A lysine stands out in this patch of arsenate reductase from Cytophaga, because most of its neighbours are hydrophobic: methionines, valines, a proline, an isoleucine and a leucine. A binder here has to cover greasy surface while also satisfying polar backbone groups. The binder in this post is a nanobody, a single antibody domain that meets its target mainly through three loops, CDR1 to CDR3. All structures and outcomes below are computed; nothing has been measured in an assay.

Target, arsenate reductase: MPNITLFGIKNCDTMQKAFHWLDSKHIAYTFHDFKKGNLTQEDVSFWLKDLTIEEVINKKGTTWKKLSEDEKNAVSNENAAIELILKNPSLVKRPLVQMGKKHVVGFNPEQWDILFS

Starting nanobody: QVQLVESGGGLVQAGGSLRLSCAASGSIADYVAAGWYRQAPGKQRELVAAILYDGSTNYADSVKGRFTLSRDNAKNTVYLQMNSLKPEDTAVYYCNVVGNKIYWGQGTQVTVSS

The predicted pose of the binder on its target:
């Protein structure tokens, strides 16, 4: 099995469900906490080699809703999207799961059963 | 939207072989997993074999050594070579691919006569 890194926010309900699921299955993972201030341009650029901006950004949350219309419109440009994510990591859909060069987004137990069993 | 088309099922004598194919309408290389599940009457659907994007494979214990999963990215097709078939392998076989969603085929019947 490839090494697994979860990106997200520790205190999020969805993240806690994901941690509990992985722990119950005895699956090893590394957790990268957005709130520790360690998300880099290199991290986000690496995601975007595999994922689209639409797949990464959560447009349903309060962080997105607080953005200006100029910021929302600029997100279609990759460099602008990276800058916006670095300033507002809560925009990233979570968990963002990195498995080598491939990624999945969100906690889906049926999908995860296929991927990690 | 992804379309999956299974083929290669049928009736075969115990000890025989079949090769299942699953052709995808999109690029199979873009998915994080592809594989085969089966469901016998009155049973739950179970994993048979899966292949991840890095080429690693996962097989059910009941088929290890008899079934081989492979893929041809140029043809967007996943194959299941089934050798030394047993009556207990009788089931509907479903292929799937995993990406942002899980996509399932319609299934192909495999019947192994004694």
């Amino acid at each position: 099995m490839p090494n697994i890194t979860l990106f997200g926010i520790k205190n999020c309900d969805t993240m806690q469900k994901a941690f509990h699921w992985l722990d119950s299955k005895h699956i090893a993972y590394t957790f990268h906490d957005f709130k520790k201030g360690n998300l880099t341009q290199e991290d986000v650029s690496f995601w975007l080699k595999d994922l689209t901006i639409e797949e990464v950004i959560n447009k349903k949350g309060t962080t997105w809703k607080k953005l200006s219309e100029d910021e929302k419109n600029a997100v279609s440009n990759e460099n602008a999207a990276i800058e916006l994510i670095l300033k507002n990591p809560s925009l990233v859909k979570r968990p963002l799961v990195q498995m080598g060069k491939k990624h999945v987004v969100g906690f889906n137990p049926e999908q995860w059963d296929i991927l990690f069993s | 939207q992804v379309q999956l088309v299974e083929s290669g099922g049928g009736l075969v004598q115990a000890g025989g072989s079949l090769r299942l194919s699953c052709a995808a309408s999109g690029s199979i290389a873009d998915y994080v997993a592809a594989g085969w599940y089966r469901q016998a009457p009155g049973k739950q659907r179970e994993l048979v074999a899966a292949i991840l994007y890095d080429g690693s494979t996962n097989y059910a214990d009941s088929v290890k050594g008899r079934f081989t999963l492979s893929r041809d990215n140029a043809k967007n097709t996943v194959y299941l070579q089934m050798n030394s078939l047993k009556p207990e392998d009788t089931a509907v076989y479903y292929c799937n691919v995993v990406g942002n969603k899980i996509y399932w085929g319609q299934g192909t019947q495999v019947t192994v006569s004694s």

Numbering runs sequentially along each chain, so it may differ from standard antibody schemes. The lysine is K102 of the target. In the starting model, the binder's V32 and Y53 lie against it, and the backbone of A29 hydrogen-bonds to it. CDR3 covers Q111, I114 and L115 of the target. Each trial below changes the best design so far.

Trial 1 makes the substitution Y to D at position 53. It was evaluated for its effect on binding to the target, and the predicted call is strongly unfavorable. Y53, in CDR2, rests on the target's P2, M99 and K102. With D53 the model finds no reliable placement, so there are no new contacts to read. A small, charged side chain probably cannot replace the broad aromatic surface. The starting design stays.

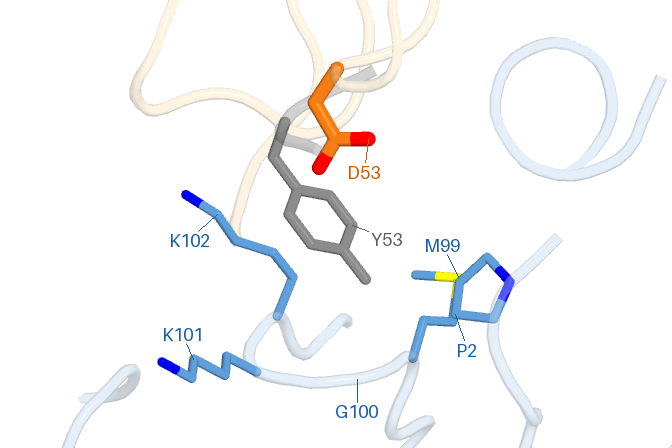
Y to D at position 53, with the old side chain in gray, the new one in orange and target residues P2, M99 and K102 in blue. Only one of the repeated predictions is pictured each time, with dashes for its possible hydrogen bonds; the text goes by what most predictions agree on, which may be fewer bonds.

Trial 2 combines A to L at position 33 with Y to H at position 53. Benchmarked against the best design so far, the double variant ranks much lower for predicted binding. A33, in CDR1, only grazes the target's I114 and L115, while Y53 covers P2, M99 and K102. The variant's placement is unreliable. Extra bulk at 33 and a smaller, more polar ring at 53 could each contribute, and the pair cannot separate them. Neither is kept.

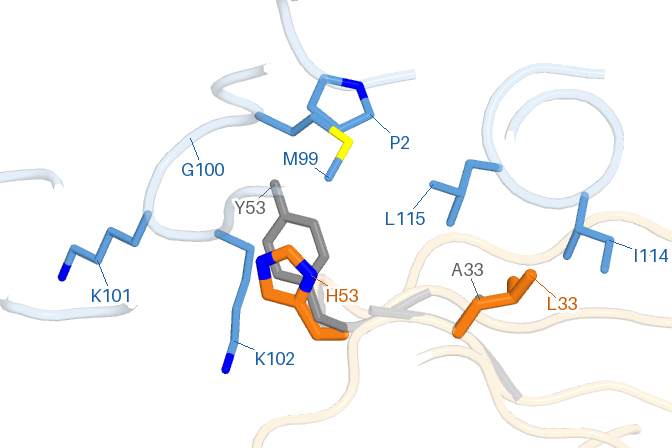
A to L at position 33 and Y to H at position 53, laid onto the earlier design's pose, near target residues P2, M99, K102, I114 and L115.

Trial 3 is L to M at position 52. Versus the best design so far, it is predicted to bind worse. L52, in CDR2, has only a light contact with the target's L115, and the variant gives no dependable pose. Both side chains are hydrophobic and similar in size, so the contacts do not explain the loss. L52 remains.

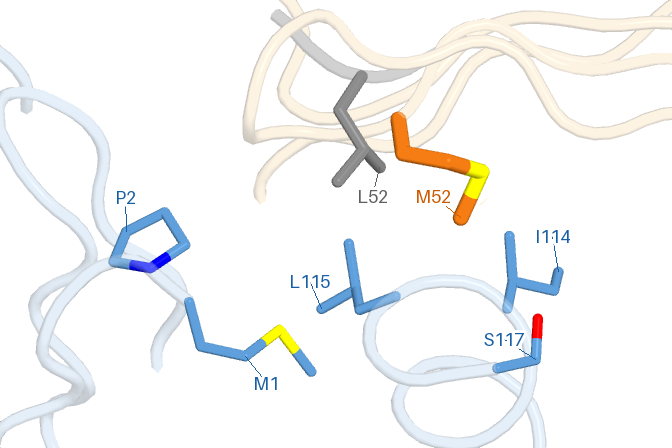
L to M at position 52, near target residues M1, P2, I114 and L115.

Trial 4 is D to F at position 54. It was evaluated for its effect on binding to the target, and the predicted call is strongly unfavorable. D54, also in CDR2, lightly meets the target's P2. A phenylalanine might seem a natural partner for a proline, yet the model cannot place this variant with confidence. Perhaps the position tolerates a small acidic side chain better than a large hydrophobic one, though so slight a contact does not prove it. D54 stays.

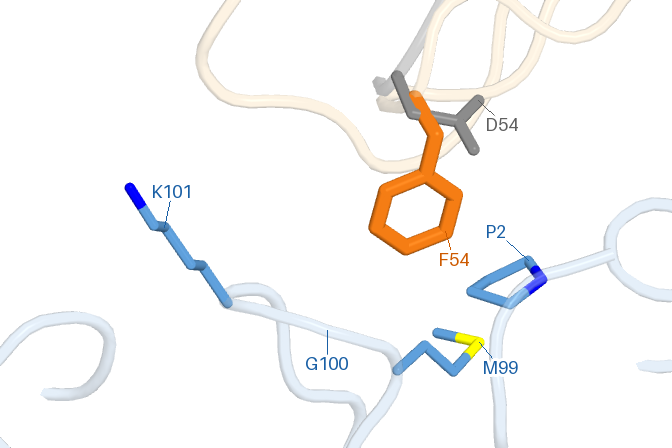
D to F at position 54, near target residues P2, M99, G100 and K101.

Trial 5 is N to S at position 58. Benchmarked against the best design so far, the variant ranks lower for predicted binding. The side chain of N58, in CDR2, hydrogen-bonds to the backbone of the target's S117, near the end of the chain. Serine can also form hydrogen bonds, but it is shorter and may not reach. The pose is uncertain, so that remains an inference. N58 is retained.

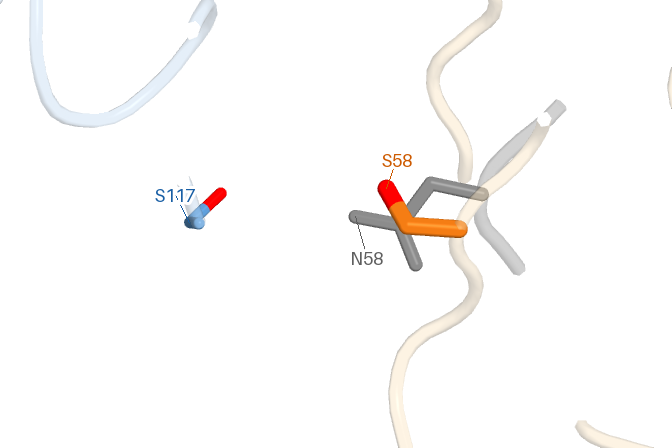
N to S at position 58, near target residue S117.

Trial 6 is N to Q at position 100. Versus the best design so far, it is predicted to bind far better. N100, in CDR3, makes only marginal contact with the target's Q111. The Q100 side chain instead hydrogen-bonds to the backbone of H103 and V105. Glutamine carries the same amide group on a longer chain, and the added reach probably matters. Q100 is carried forward.

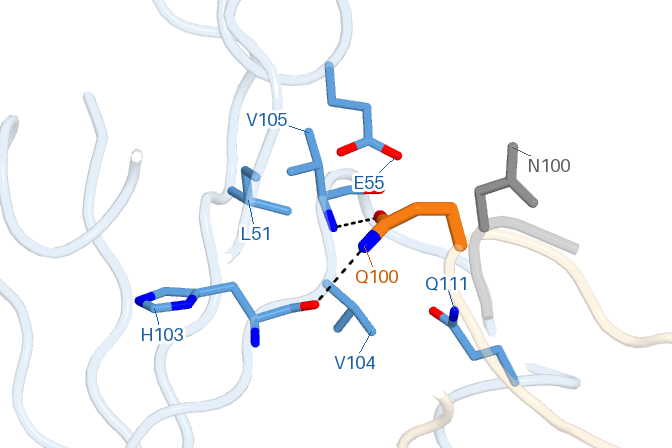
N to Q at position 100, near target residues H103, V104, V105 and Q111.

Trial 7 pairs S to T at position 56 with I to V at position 102. The pair was evaluated for its effect on binding to the target, and the predicted call is favorable. Position 56, in CDR2, has no steady target contact before or after. In CDR3, V102 covers the same target residues as I102 did: E110, Q111 and I114. Elsewhere, the binder's W104 gains a hydrogen bond to E110, which may help. The two substitutions were not tested apart, so neither earns the credit alone. Both are carried forward.

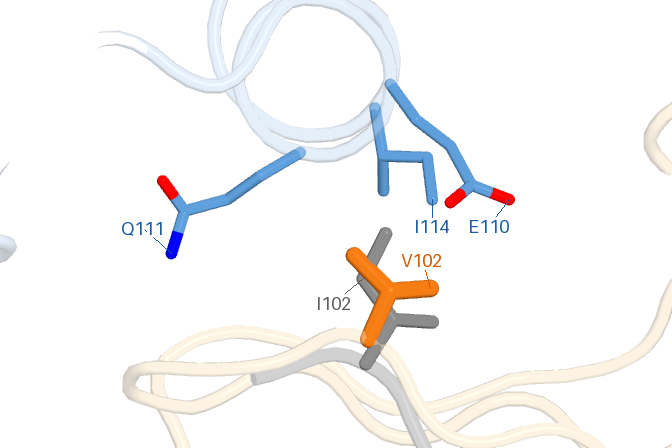
I to V at position 102, near target residues E110, Q111 and I114.

Trial 8 returns to position 52, with L to F. Benchmarked against the best design so far, the variant ranks about equally for predicted binding. L52 grazes the target's I114 and L115; F52 lies firmly against M1 and L115. The binder's D30 gains a backbone hydrogen bond to K102, and the Y53 side chain gains hydrogen bonds to the backbone of M99 and K101. V102 loses its contact with E110. The contacts do not show why these gains bring no overall benefit. L52 stays.

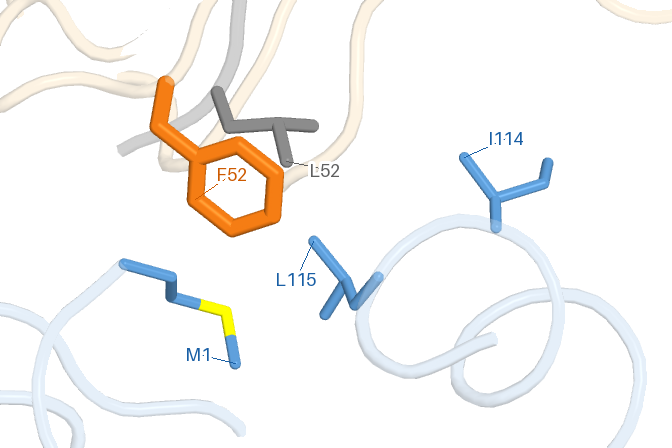
L to F at position 52, near target residues M1, I114 and L115.

Trial 9 joins Y to I at position 53 with V to S at position 98. Versus the best design so far, the pair is predicted to bind far worse. Y53 covers the target's P2, M99, K102 and L115, and V98, in CDR3, covers Q111, I114 and L115. No trustworthy pose emerges for the variant. One change removes an aromatic ring and the other puts a small polar group against a largely hydrophobic patch. Either could hurt, and the trial does not say which does. Both are dropped.

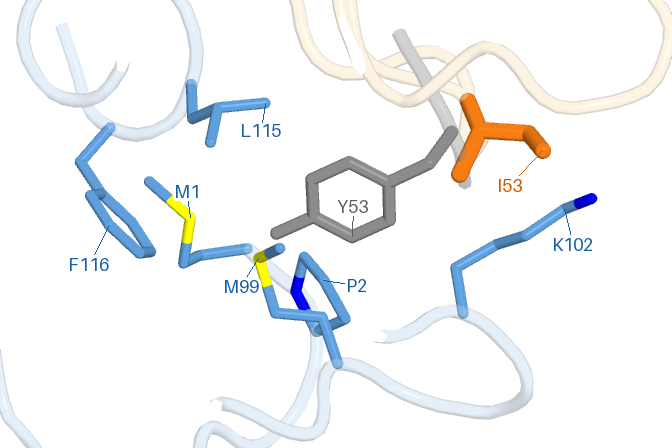
Y to I at position 53, near target residues P2, M99, K102 and L115.

Trial 10 is Q to Y at position 100. It was evaluated for its effect on binding to the target, and the predicted call is strongly unfavorable. The Q100 side chain hydrogen-bonds to the backbone of the target's H103 and V105 and rests against V104, while its own backbone hydrogen-bonds to Q111. Y100 leaves the model without a settled pose. A bulky ring in place of a flexible amide probably fits poorly here. Q100 stays.

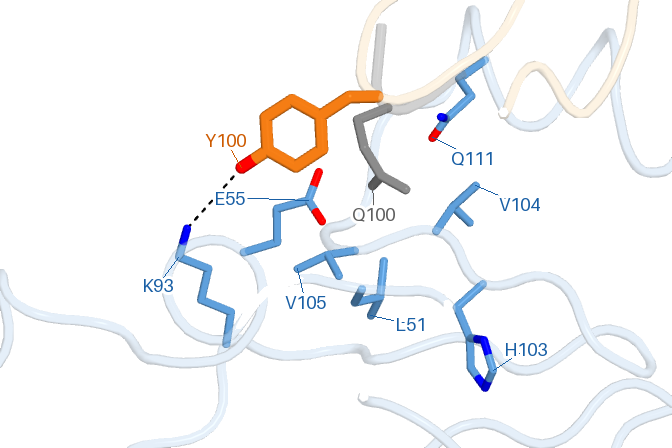
Q to Y at position 100, near target residues H103, V104, V105 and Q111.

Trial 11 is L to Y at position 52. Benchmarked against the best design so far, the variant ranks higher for predicted binding. Where L52 had light contacts, Y52 lies against the target's M1, P2 and M99, and its side chain hydrogen-bonds to the backbone of L115. Y37 now meets I114, L47 meets S117, and Y53 hydrogen-bonds to the backbone of M99. In exchange, Q100 loses its bond to H103, and V102 and W104 lose their contacts with E110. Tyrosine offers both an aromatic ring and a hydroxyl, a combination that plausibly suits this mixed surface. Y52 is carried forward.

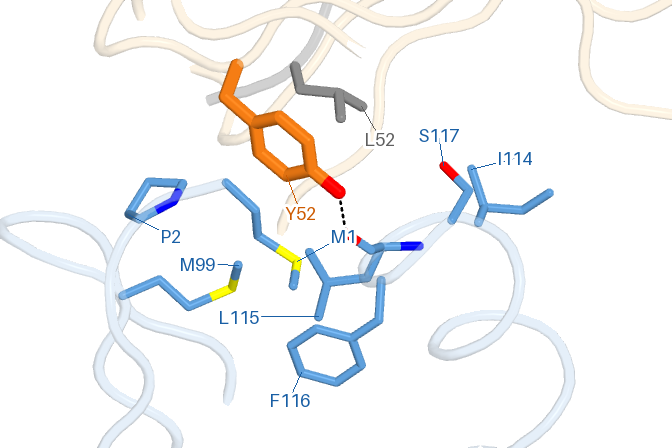
L to Y at position 52, near target residues M1, P2, M99 and L115.

Trial 12 is D to I at position 54. Versus the best design so far, it is predicted to bind far worse. I54 still touches the target's P2, as D54 does, but the whole pose shifts. V32 loses M99, Y37 loses I114 and L47 loses S117. The hydrophobic side chain may favor a different placement of the loop, at the expense of contacts elsewhere. D54 remains.

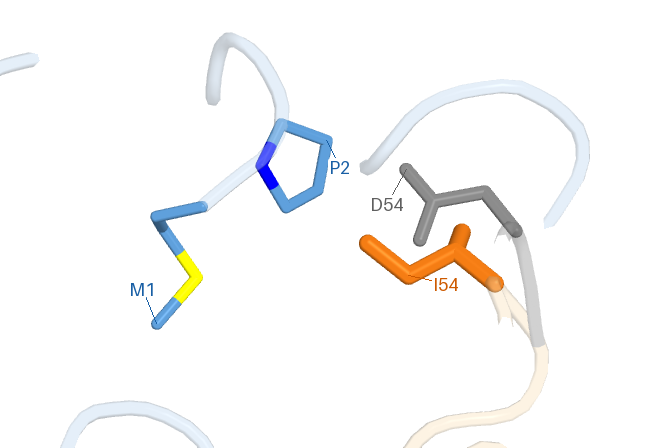
D to I at position 54, near target residues M1 and P2.

Trial 13 is A to M at position 50. It was evaluated for its effect on binding to the target, and the predicted call is neutral. A50, in CDR2, scarcely reaches the target's S117, whereas M50 lies against I114. Meanwhile Q100 loses its packing against V105. The new hydrophobic contact may simply offset that loss. A50 is kept.

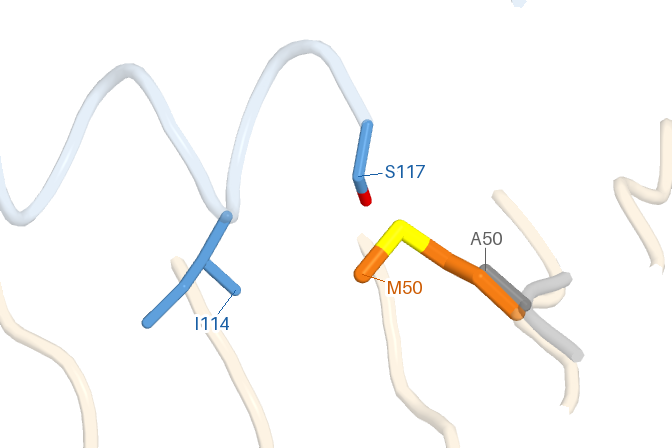
A to M at position 50, near target residues I114 and S117.

Trial 14 is Y to V at position 52. Benchmarked against the best design so far, the variant ranks lower for predicted binding. Y52's contacts with the target's M1, P2 and M99 vanish, as does its hydrogen bond to the backbone of L115; V52 only brushes I114. V32, Y53 and V98 pick up contacts with V104, F116 and Q111 respectively, but V32 loses M99, Y37 loses I114 and L47 loses S117. Valine is probably too small, and it has no hydroxyl to offer. Y52 stays.

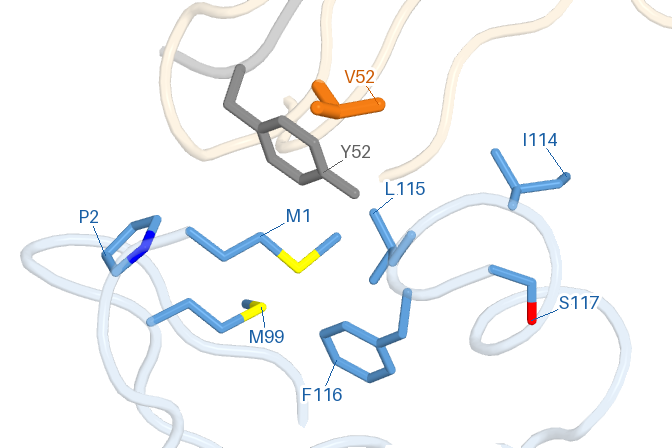
Y to V at position 52, near target residues M1, P2, M99 and L115.

Trial 15 combines D to R at position 54 with G to A at position 99. Versus the best design so far, the pair is predicted to bind far worse. D54 touches the target's P2, and the backbone of G99, in CDR3, hydrogen-bonds to Q111. The variant has no reliable pose. Arginine reverses the charge at 54 and adds bulk, while alanine adds a small side chain at 99; their effects cannot be separated. Neither is kept.

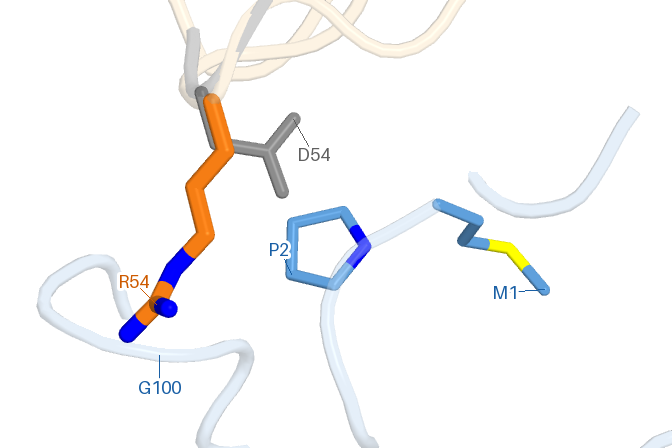
D to R at position 54, laid onto the earlier design's pose, near target residues M1, P2 and G100.

Trial 16 is G to I at position 99. It was evaluated for its effect on binding to the target, and the predicted call is strongly unfavorable. The backbone hydrogen bond from G99 to the target's Q111 disappears, and I99 has only faint contact with V104 and Q111. Q100 regains a side-chain hydrogen bond to the backbone of H103 but loses its packing against V105. A bulky side chain probably disturbs a spot where glycine has none. G99 stays.

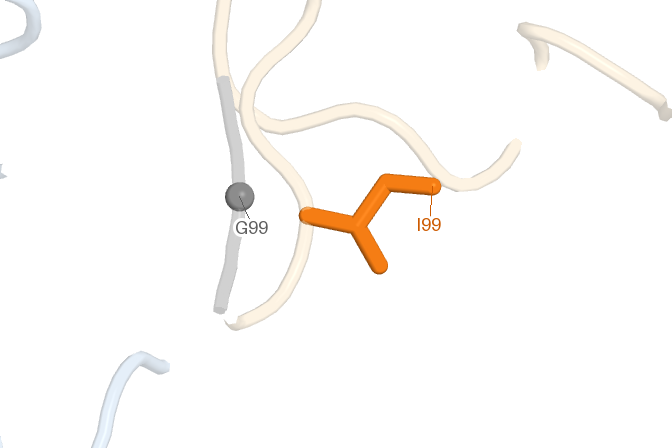
G to I at position 99, with no target residue close enough to be drawn.

Trial 17 is Q to F at position 100. Benchmarked against the best design so far, the variant ranks much lower for predicted binding. Q100 both packs against the target's V105 and hydrogen-bonds to its backbone through the side chain, while its own backbone bonds to Q111. F100 yields no pose worth reading. Phenylalanine cannot make the side-chain hydrogen bond, which likely contributes. Q100 stays.

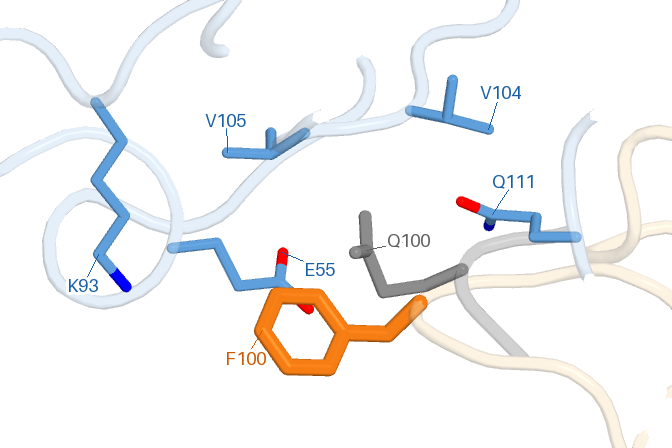
Q to F at position 100, near target residues V104, V105 and Q111.

Trial 18 is Q to P at position 100. Versus the best design so far, it is predicted to bind worse. P100 keeps the backbone hydrogen bond to the target's Q111, but both the side-chain hydrogen bond to V105 and the packing against it are gone. Proline has no amide side chain to replace them, a likely reason for the drop. Q100 remains.

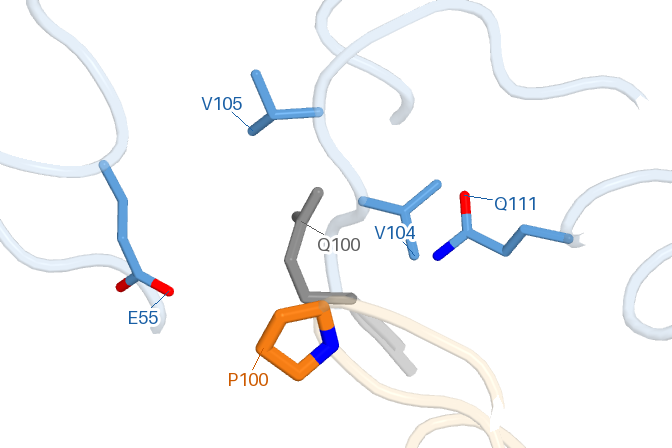
Q to P at position 100, near target residues V104, V105 and Q111.

The overall best is therefore the design from trial 11, carrying Y52, T56, Q100 and V102. It is predicted to bind far better than the starting nanobody. In its final model, T56 also hydrogen-bonds through its side chain to the backbone of the target's M1.

Final nanobody: QVQLVESGGGLVQAGGSLRLSCAASGSIADYVAAGWYRQAPGKQRELVAAIYYDGTTNYADSVKGRFTLSRDNAKNTVYLQMNSLKPEDTAVYYCNVVGQKVYWGQGTQVTVSS

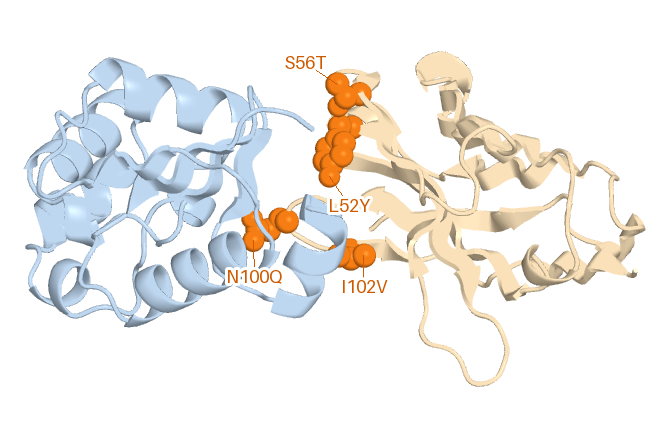
The whole final complex, with the target in pale blue, the binder in pale orange and the side chains that differ from the start as orange spheres.

What does this target want from a binder? The predictions favor a CDR2 that brings aromatic surface to P2, M99 and K102. Keep tyrosine at 53: aspartate alone is much worse there, while histidine and isoleucine failed only in company with other changes. At 52, tyrosine is the best choice seen; phenylalanine does no better than leucine, and methionine and valine each cost binding. Keep N58 for the backbone of S117, and avoid large hydrophobic side chains at 54, where aspartate holds up best.

In CDR3, position 100 needs glutamine, long enough to reach the target's backbone and able to hydrogen-bond there. Asparagine is much weaker, and tyrosine, phenylalanine and proline all lose ground. Keep glycine at 99, where isoleucine is much worse; alanine was tried only alongside another change. A hydrophobic residue at 98 and a valine at 102 fit the patch around I114, but the evidence is thinner, since both positions changed only in pairs. The contacts of A29, V32 and Y37 also look worth preserving, though no trial tests them directly.